The target is deoxyribose-phosphate aldolase from Enterococcus, or possibly one domain of it. The site of interest is a largely helical surface where hydrophobic side chains lie among polar and charged ones. Facing it is a 66-residue minibinder made of two helices joined by a loop.

Target sequence: MELELQRLSIMLIDPSFTDQQFTEEILFLKDFPVRSIFVLPYNVARAKQLLAGTMIQVSSFADYPLGSGTLAKKAFETGQLYRDGASNVFVTMPSEQLAMYGNQSYQALEQLSFGRKALGFFFDSGHLTDNQKQLLTMDLAELRVSAISLGVNLTMEQAIYDMSIFRTTRNKRMTFQVNVKAPTLLEIELLFQAGASYIGISNGREILPLISKWN

Starting binder: SREEERRRLLRYADRNLQFAIQQFEILQAASDSDDDDDDDNAPFTLEDILWPIDFSLKMIRIAAKL

Modelled complex:
């Protein structure tokens, strides 16, 4: 079975990268038709410029990593990220307030309308309890936003468990990206079989040439 | 190594089966209740449990071939 590069996102979100390391990595990645490269907010404009002429999307997170910022902070940063060239913005949502406040806060963000730009939510599922994930799965059914990004550097066990529970959402338009630390080719295939729509990986330099030769 | 990969796959399958067993126990407890409203409020269906079981079996079959 052919693995589709268009279902892979490259997670380039290490804050310790120098500008030179970041540039070199983007220049390597631009030769592979992946779906997206995820970058920290301050790198969006630079990533967009470096990826000019490609079909690779630039994606980022608003209010990352905690999601504890005000609605106004989330909205302002999201708008600025689109102006800087992001195709997709995932707003970081706090986990511990999900059952009490989360649905109304998510509805407020959805009402703000960012034009025709893609809006998603990010949940740091690596720090959610099983009960919190079950509650989140129910809340997903009520969202108008259909793009969800899960975790950072998840283990395979965490990512498979996430897909086993979140795929049960009654919102069948939902797409899930699970963000996994350095999966193998077999593990990438297993996550697609588990129901992931997209996979974020940290090891693009190692994996992308292997997929290209395999295809 | 192949042995390490086999052990990882079996661990993934085991964790996923434990999830399915836990969800089945929730459904069974709701079925044993005389409260008819519990059936309408179940957070998941039997099909939601069967899929993780099938996926775990796939991972076990792959591990057996390594």
């Amino acid at each position: 079975m052919e693995l589709e590069l268009q279902r892979l996102s490259i997670m380039l979100i290490d804050p310790s990268f120098t500008d030179q390391q970041f540039t070199e990595e983007i220049l390597f990645l631009k030769d592979f038709p992946v779906r997206s490269i995820f970058v920290l907010p301050y790198n969006v404009a630079r990533a967009k410029q470096l990826l000019a002429g490609t079909m690779i999307q630039v994606s980022s997170f608003a209010d990352y990593p905690l999601g504890s910022g005000t609605l106004a902070k989330k909205a302002f940063e999201t708008g600025q990220l689109y102006r800087d060239g992001a195709s997709n913005v995932f707003v970081t949502m706090p986990s511990e307030q999900l059952a009490m406040y989360g649905n109304q806060s998510y509805q407020a963000l959805e009402q703000l309308s960012f034009g025709r730009k893609a809006l998603g939510f990010f949940f740091d599922s690596g720090h959610l309890t099983d009960n919190q994930k079950q509650l989140l799965t129910m809340d997903l059914a009520e969202l108008r936003v259909s793009a969800i990004s899960l975790g950072v550097n998840l283990t395979m066990e965490q990512a498979i468990y996430d897909m086993s529970i979140f795929r049960t959402t009654r919102n069948k338009r939902m797409t899930f990206q699970v963000n996994v630390k350095a999966p193998t080719l077999l593990e990438i295939e297993l996550l697609f079989q588990a129901g992931a729509s997209y996979i974020g990986i940290s090891n693009g330099r190692e994996i992308l040439p292997l997929i290209s030769k395999w295809n | 190594s192949r042995e390490e990969e086999r052990r990882r796959l079996l661990r993934y399958a085991d964790r996923n089966l434990q999830f399915a067993i836990q969800q089945f126990e929730i459904l069974q407890a709701a079925s044993d209740s005389d409260d008819d409203d519990d059936d309408d409020n179940a957070p998941f269906t039997l099909e939601d449990i069967l899929w993780p079981i099938d996926f775990s079996l796939k991972m076990i079959r792959i591990a057996a071939k390594l």

Nothing here is measured in a lab: the structures are computed, and each effect is judged from the predicted interface. Residues numbered up to 66 in this text are the binder's, and all higher numbers are the target's.

Initially, the binder's first helix lies along the target's Glu157, Ile160 and Tyr161, while its second reaches Arg167, Leu190 and Ala194. Each variant is made from the running best and compared with it, beginning with the starting binder.

## Variant 1: Pro52→Phe

The predicted effect of Pro52→Phe on affinity is strongly beneficial. Pro52, in the second helix, has no stable contact with the target, whereas phenylalanine rests against Ser164 and Thr168. Elsewhere, Arg15 comes against Glu157 and close to the like-charged Lys133, Pro43 reaches Gln134, and Phe19 leaves Ser164. The ring probably fills unused space, and removing a proline may also steady the helix. This variant becomes the running best.

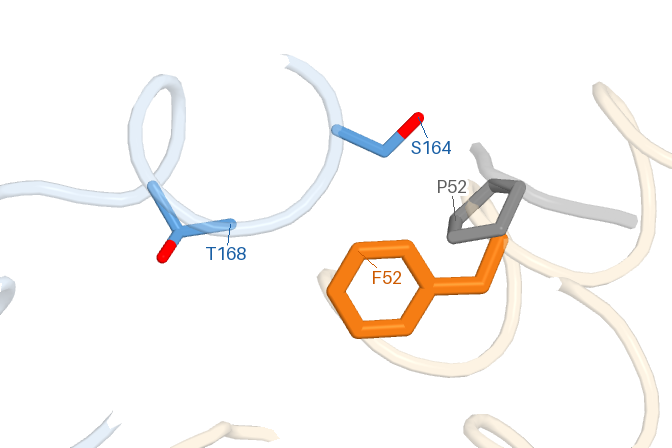
Pro52→Phe, with the old side chain in gray, the new one in orange, and the target's Ser164 and Thr168 in blue. Each close-up shows one of several predicted models, with close polar atoms joined by dashes; the text follows the consensus of the predictions, so the two can differ.

## Variant 2: Leu9→His and Gln23→Gly

Frankly, the mutant with Leu9→His and Gln23→Gly looks like a large step backward in the prediction. Both positions lie in the first helix, where Leu9 sits against Leu186 and Gln23 only grazes Gln134. The variant cannot be placed reliably on the target. Polar histidine may suit a leucine partner poorly, and glycine may loosen the helix, but their effects cannot be separated.

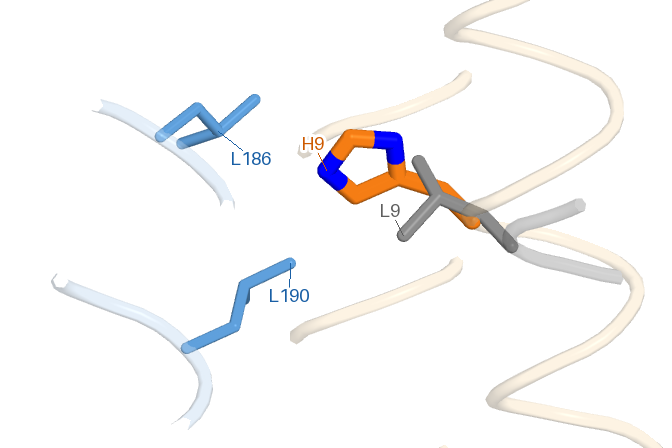
Leu9→His beside the target's Leu186 and Leu190.

## Variant 3: Tyr12→Lys and Arg15→Leu

Introducing Tyr12→Lys and Arg15→Leu into the first helix sharply decreases predicted affinity. Tyr12 lies across Met156, Glu157 and Ile160 and hydrogen-bonds to Glu187, while Arg15 leans on Tyr161 and forms a salt bridge with Glu157. No dependable arrangement emerges for the variant, plausibly because lysine lacks the broad ring and leucine lacks the charge.

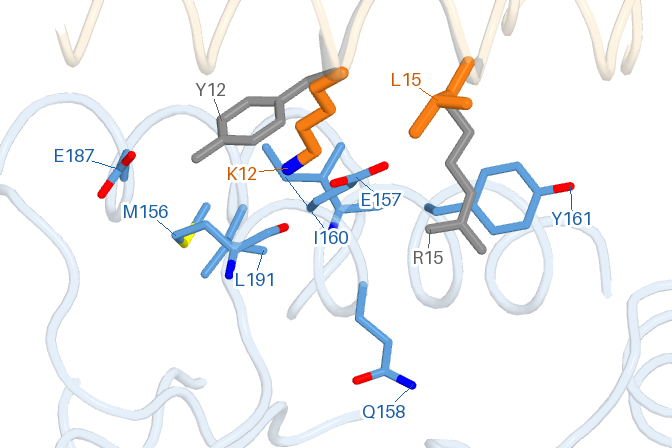
Tyr12→Lys and Arg15→Leu, overlaid on the earlier design's pose, near the target's Met156, Glu157, Ile160, Tyr161 and Glu187.

## Variant 4: Arg11→Leu and Phe19→Asp

Set against the running best, the pair Arg11→Leu and Phe19→Asp is predicted to underperform it by a wide margin. In the first helix, leucine gives up Arg11's salt bridge with Glu157, and aspartate keeps Phe19's contact with Tyr161 but loses Ile165. The contacts of Arg15 with Tyr161 and Phe52 with Thr168 also go. Both the missing charge pair and the reduced hydrophobic cover could contribute.

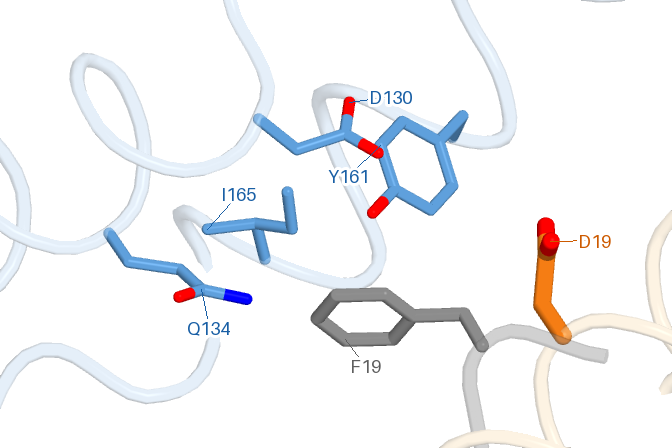
Phe19→Asp among the target's Asp130, Gln134, Tyr161 and Ile165.

## Variant 5: Phe44→Ser and Trp51→Ser

The sequence containing Phe44→Ser and Trp51→Ser is predicted to bind much more loosely. From the loop, Phe44 covers Gln134, Ile165 and Thr168, while Trp51 in the second helix covers Ser164, Arg167 and Ala194. Ser44 merely brushes Gln134, and Ser51 hydrogen-bonds to Arg167. New contacts elsewhere, including a salt bridge from Asp48 to Arg170, apparently cannot make up for two large aromatic surfaces.

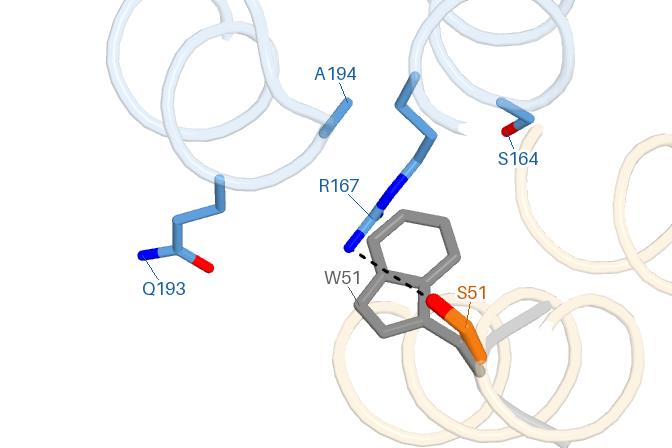
Trp51→Ser with the target's Ser164, Arg167, Gln193 and Ala194.

## Variant 6: Phe19→Ser and Trp51→Val

The expected effect of Phe19→Ser with Trp51→Val on affinity is strongly detrimental. Ser19 still meets Tyr161 but loses Ile165, and Val51 hardly reaches Arg167. Arg15 gains a salt bridge with Asp130, while Pro43 leaves Gln134. Valine is hydrophobic but seems too short to span tryptophan's patch, although the change at position 19 may share the responsibility.

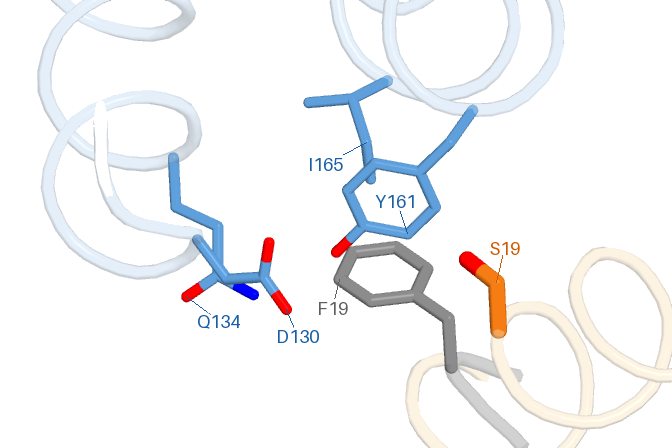
Phe19→Ser among the target's Asp130, Gln134, Tyr161 and Ile165.

## Variant 7: Ile21→Gln and Phe44→Tyr

The mutant with Ile21→Gln and Phe44→Tyr looks like an improvement in the prediction. Position 21, in the first helix, has no lasting target contact before or after. In the loop, tyrosine keeps Gln134 and Thr168 but releases Ile165, while Lys58 reaches Gln193 and Asp48 leaves Thr168. These contacts do not clearly explain the gain. Both substitutions pass into the running best.

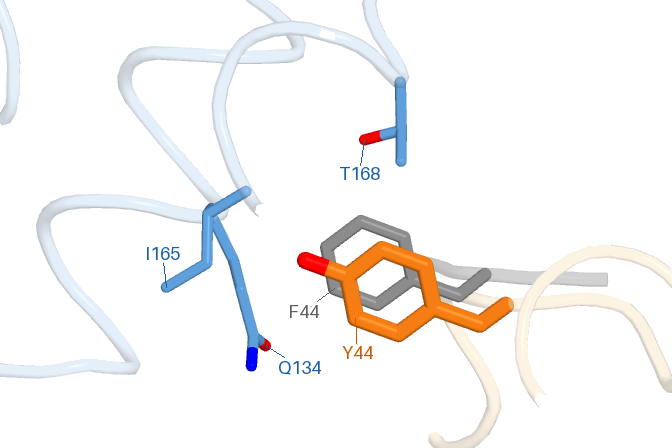
Phe44→Tyr beside the target's Gln134, Ile165 and Thr168.

## Variant 8: Arg15→Phe and Ile62→Phe

Introducing Arg15→Phe and Ile62→Phe greatly decreases predicted affinity. In the running best, Arg15 pairs with Glu157 and lies on Tyr161, and Ile62 in the second helix touches Leu186. The variant's position on the target is uncertain. Phenylalanine cannot form Arg15's salt bridge, and a ring at 62 might crowd Leu186.

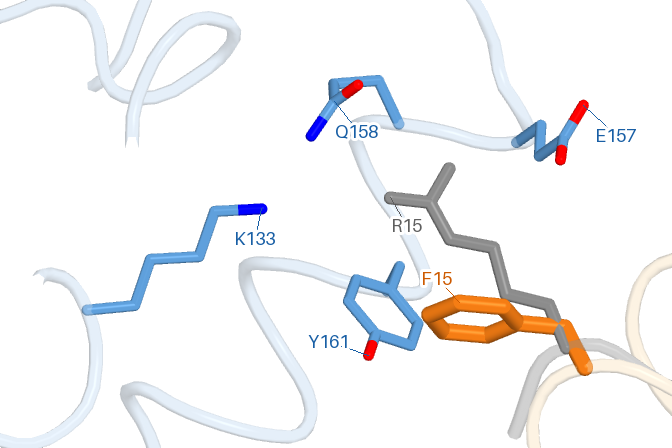
Arg15→Phe, overlaid on the earlier design's pose, near the target's Lys133, Glu157, Gln158 and Tyr161.

## Variant 9: Glu5→Met and Asn16→His

Against the running best, the pair Glu5→Met and Asn16→His is predicted to come out ahead. Both sit in the first helix. Glu5 only skims Leu186, whereas methionine settles against Leu186 and Glu187, and the swap removes a negative charge near an acidic residue. His16 preserves asparagine's hydrogen bond to Ser164 and adds packing against Ile160 and Tyr161. Arg15 also moves away from Lys133 and Glu157. Either substitution could account for the gain, and both are carried forward.

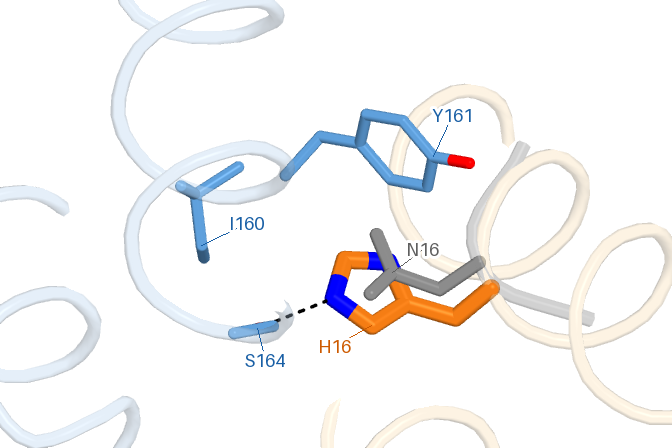
Asn16→His with the target's Ile160, Tyr161 and Ser164.

## Variant 10: Met5→Phe and Tyr44→Glu

The sequence containing Met5→Phe and Tyr44→Glu is expected to bind far more loosely. Phe5 keeps Glu187 but trades Leu186 for Met156, and Glu44 loses the tyrosine's hold on Gln134 and Thr168. Leu9, Arg11 and Met59 lose packing too. A rigid ring at 5 may shift the helices, while glutamate probably makes a poor substitute for the loop's aromatic face.

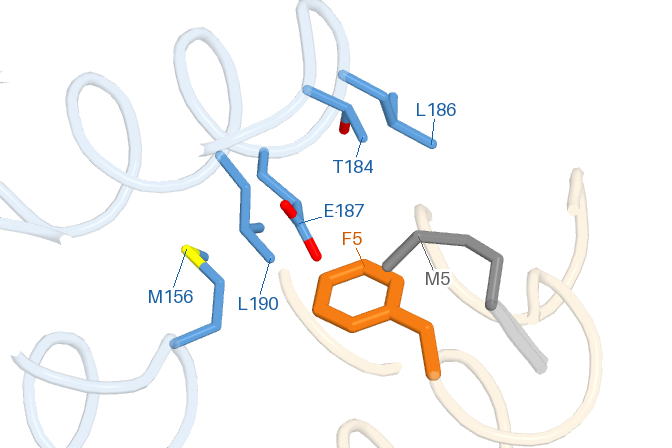
Met5→Phe near the target's Met156, Leu186, Glu187 and Leu190.

## Variant 11: Gln23→Asn and Asp40→Glu

From Gln23→Asn with Asp40→Glu, essentially no effect on affinity is expected. Neither position 23 in the first helix nor position 40 in the loop holds a steady target contact before or after, and both substitutions conserve the chemistry. The running best stays as it is.

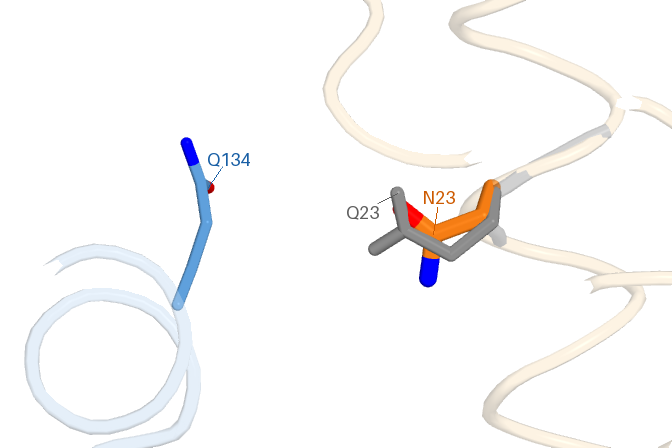
Gln23→Asn with the target's Gln134.

## Variant 12: Arg11→Gly and Tyr12→Arg

As modelled, the mutant with Arg11→Gly and Tyr12→Arg looks like a major setback. It removes both Arg11's salt bridge with Glu157 and the ring covering Met156 and Ile160, and no trustworthy placement results. Arginine at 12 might seem suited to the nearby glutamates, but this result, like the earlier one with lysine, suggests that charge cannot replace the ring. Both cases include a second substitution, so the inference is tentative.

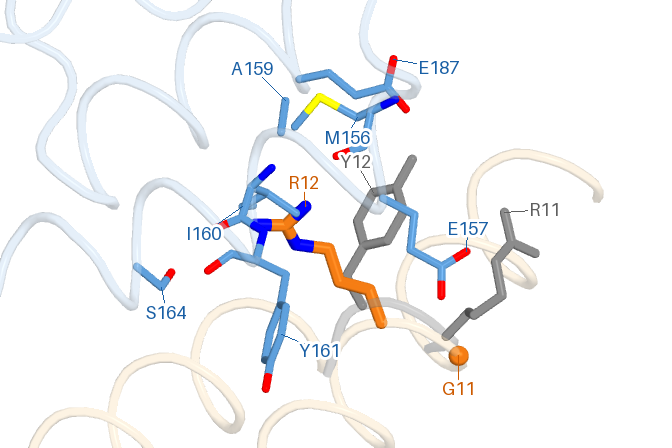
Tyr12→Arg and Arg11→Gly, overlaid on the earlier design's pose, near the target's Met156, Glu157, Ile160 and Glu187.

## Variant 13: Asp34→Gly

Introducing Asp34→Gly leaves predicted affinity about unchanged. Neither residue engages the target from this loop position, which probably explains the tolerance. The substitution is not kept.

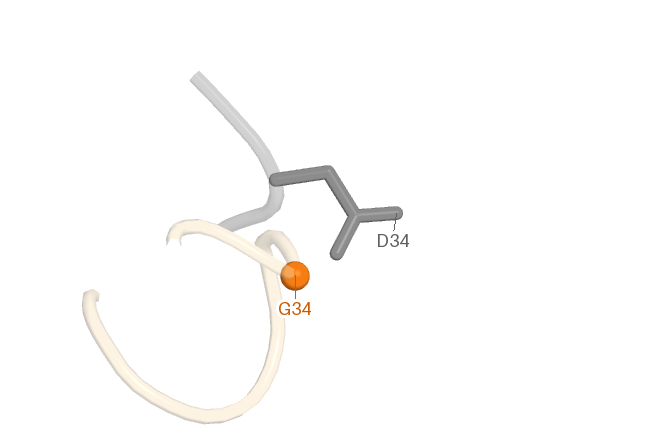
Asp34→Gly, with no target residue near enough to be drawn.

## Variant 14: Met5→Trp

Compared with the running best, Met5→Trp is predicted to fall far short. Tryptophan retains Leu186 and Glu187 and adds Thr184, and Phe19 gains Gln134. However, Met59 in the second helix loses Leu190, and Arg15 again approaches the positive Lys133. The bulky ring may disturb how the whole binder sits, so added local contact need not mean a better interface.

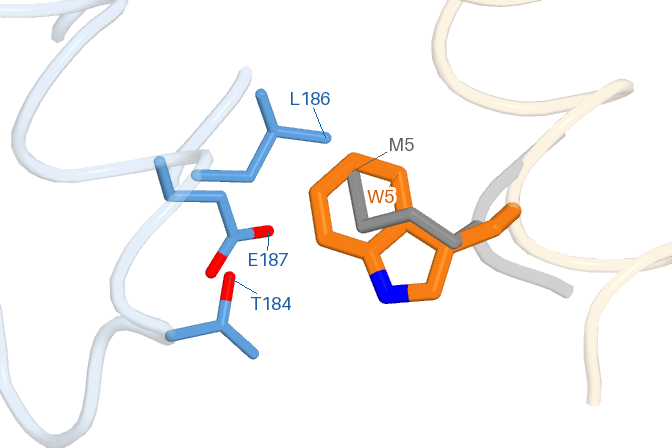
Met5→Trp beside the target's Thr184, Leu186 and Glu187.

## Variant 15: Gln18→Arg and Ala42→Gln

The sequence containing Gln18→Arg and Ala42→Gln is predicted to bind about as tightly as the running best. Position 18 in the first helix and position 42 in the loop lack persistent target contacts in both designs. Arg15 nears Lys133 here too, suggesting that this approach alone costs little. Neither substitution is kept.

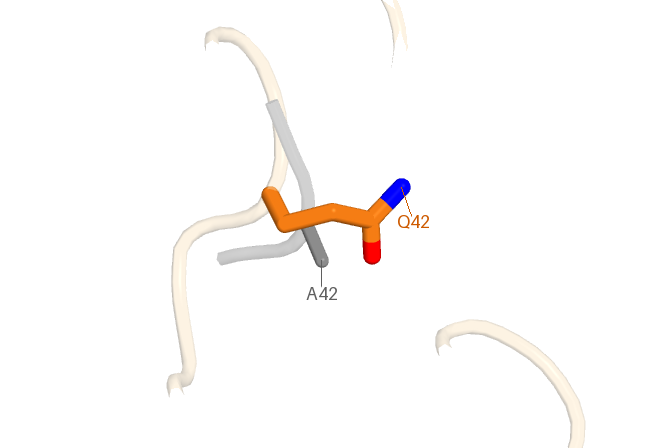
Ala42→Gln, with no target residue close enough to show.

## Variant 16: Phe52→Tyr

The computed effect of Phe52→Tyr on affinity is detrimental. In the running best, Phe52 rests on Ser164 and Ile165. Tyrosine stays on Ser164 and hydrogen-bonds to its backbone but loses Ile165, while Phe55 leaves Leu190 and Pro43 leaves Gln134. Accommodating the hydroxyl seems to cost more in packing than the hydrogen bond returns.

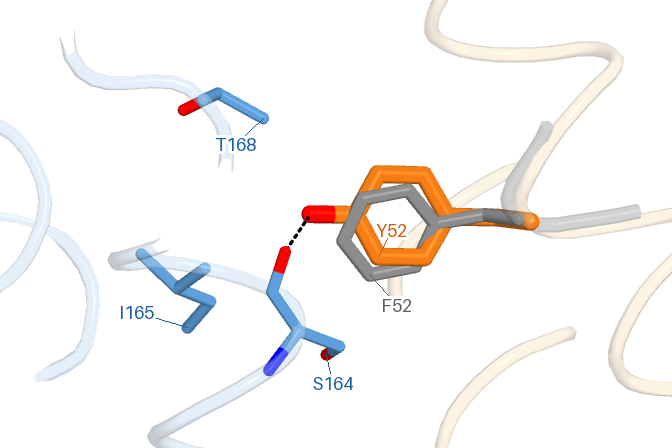
Phe52→Tyr with the target's Ser164, Ile165 and Thr168.

## Variant 17: Met5→Ile and Arg15→Gly

The mutant with Met5→Ile and Arg15→Gly looks like a long step backward in predicted binding. The shorter, branched isoleucine scarcely reaches Leu186. Glycine forfeits Arg15's salt bridge, now with Asp130, and its hydrogen bond and packing with Tyr161. His16 also loses Tyr161, and Tyr44 loses Gln134. Lost reach at either position, or a more flexible first helix, could be responsible.

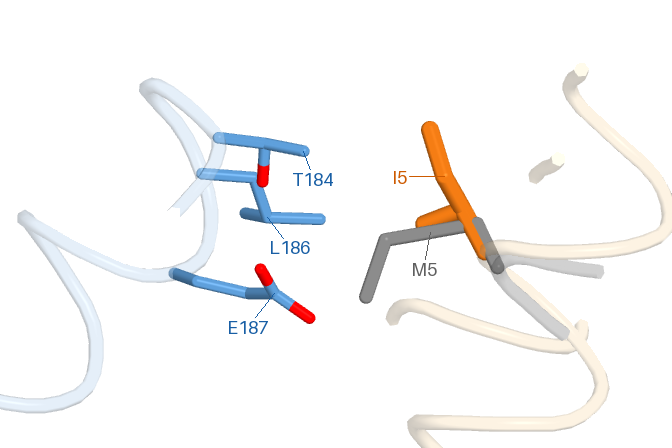
Met5→Ile beside the target's Thr184, Leu186 and Glu187.

## The overall best design

Variant 9 is the overall best, with a confidently modelled interface that is predicted to be far better than the starting one. It carries Glu5→Met, Asn16→His, Ile21→Gln, Phe44→Tyr and Pro52→Phe.

Final binder: SREEMRRRLLRYADRHLQFAQQQFEILQAASDSDDDDDDDNAPYTLEDILWFIDFSLKMIRIAAKL

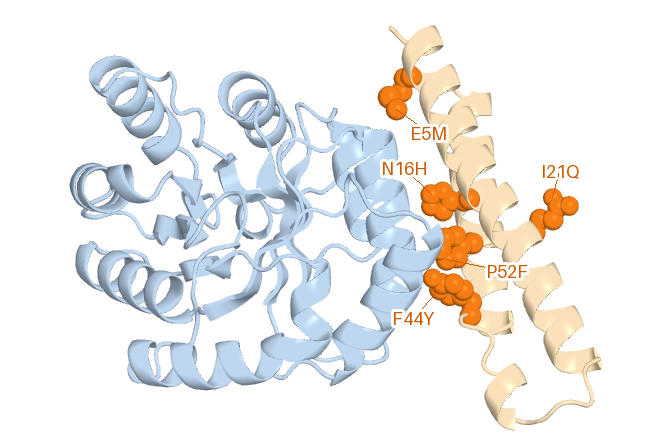
The whole final complex, with the target in pale blue, the binder in pale orange, and side chains that differ from the start as orange spheres.

## What this target wants

The predictions favor aromatic cover along the target's surface from Met156 to Thr168, supplied by the binder's Tyr12, His16, Phe19, Tyr44, Trp51, Phe52 and Phe55. The clearest evidence is at position 52, where single substitutions put phenylalanine above both proline and tyrosine. Support for the others comes from paired substitutions or, for Phe55, from contacts alone.

Around the target's Leu186 and Leu190, the favored design uses nonaromatic hydrophobic side chains: Met5, Leu9, Met59 and Ile62. Its Arg8, Arg11 and Arg15 pair with the acidic Glu187, Glu157 and Asp130, respectively, and hydrogen bonds link Tyr12 to Glu187, His16 to Ser164 and Lys58 to Gln193.

The predictions argue against bulky rings at position 5, small or charged replacements for the interface aromatics, and removal of the arginines at 11 and 15. They tolerate the substitutions tried at 18, 34, 40 and 42, but every variant placing glycine in the first helix fares badly, always alongside another change. Overall, they favor side chains that fill open space while leaving the neighboring packing intact.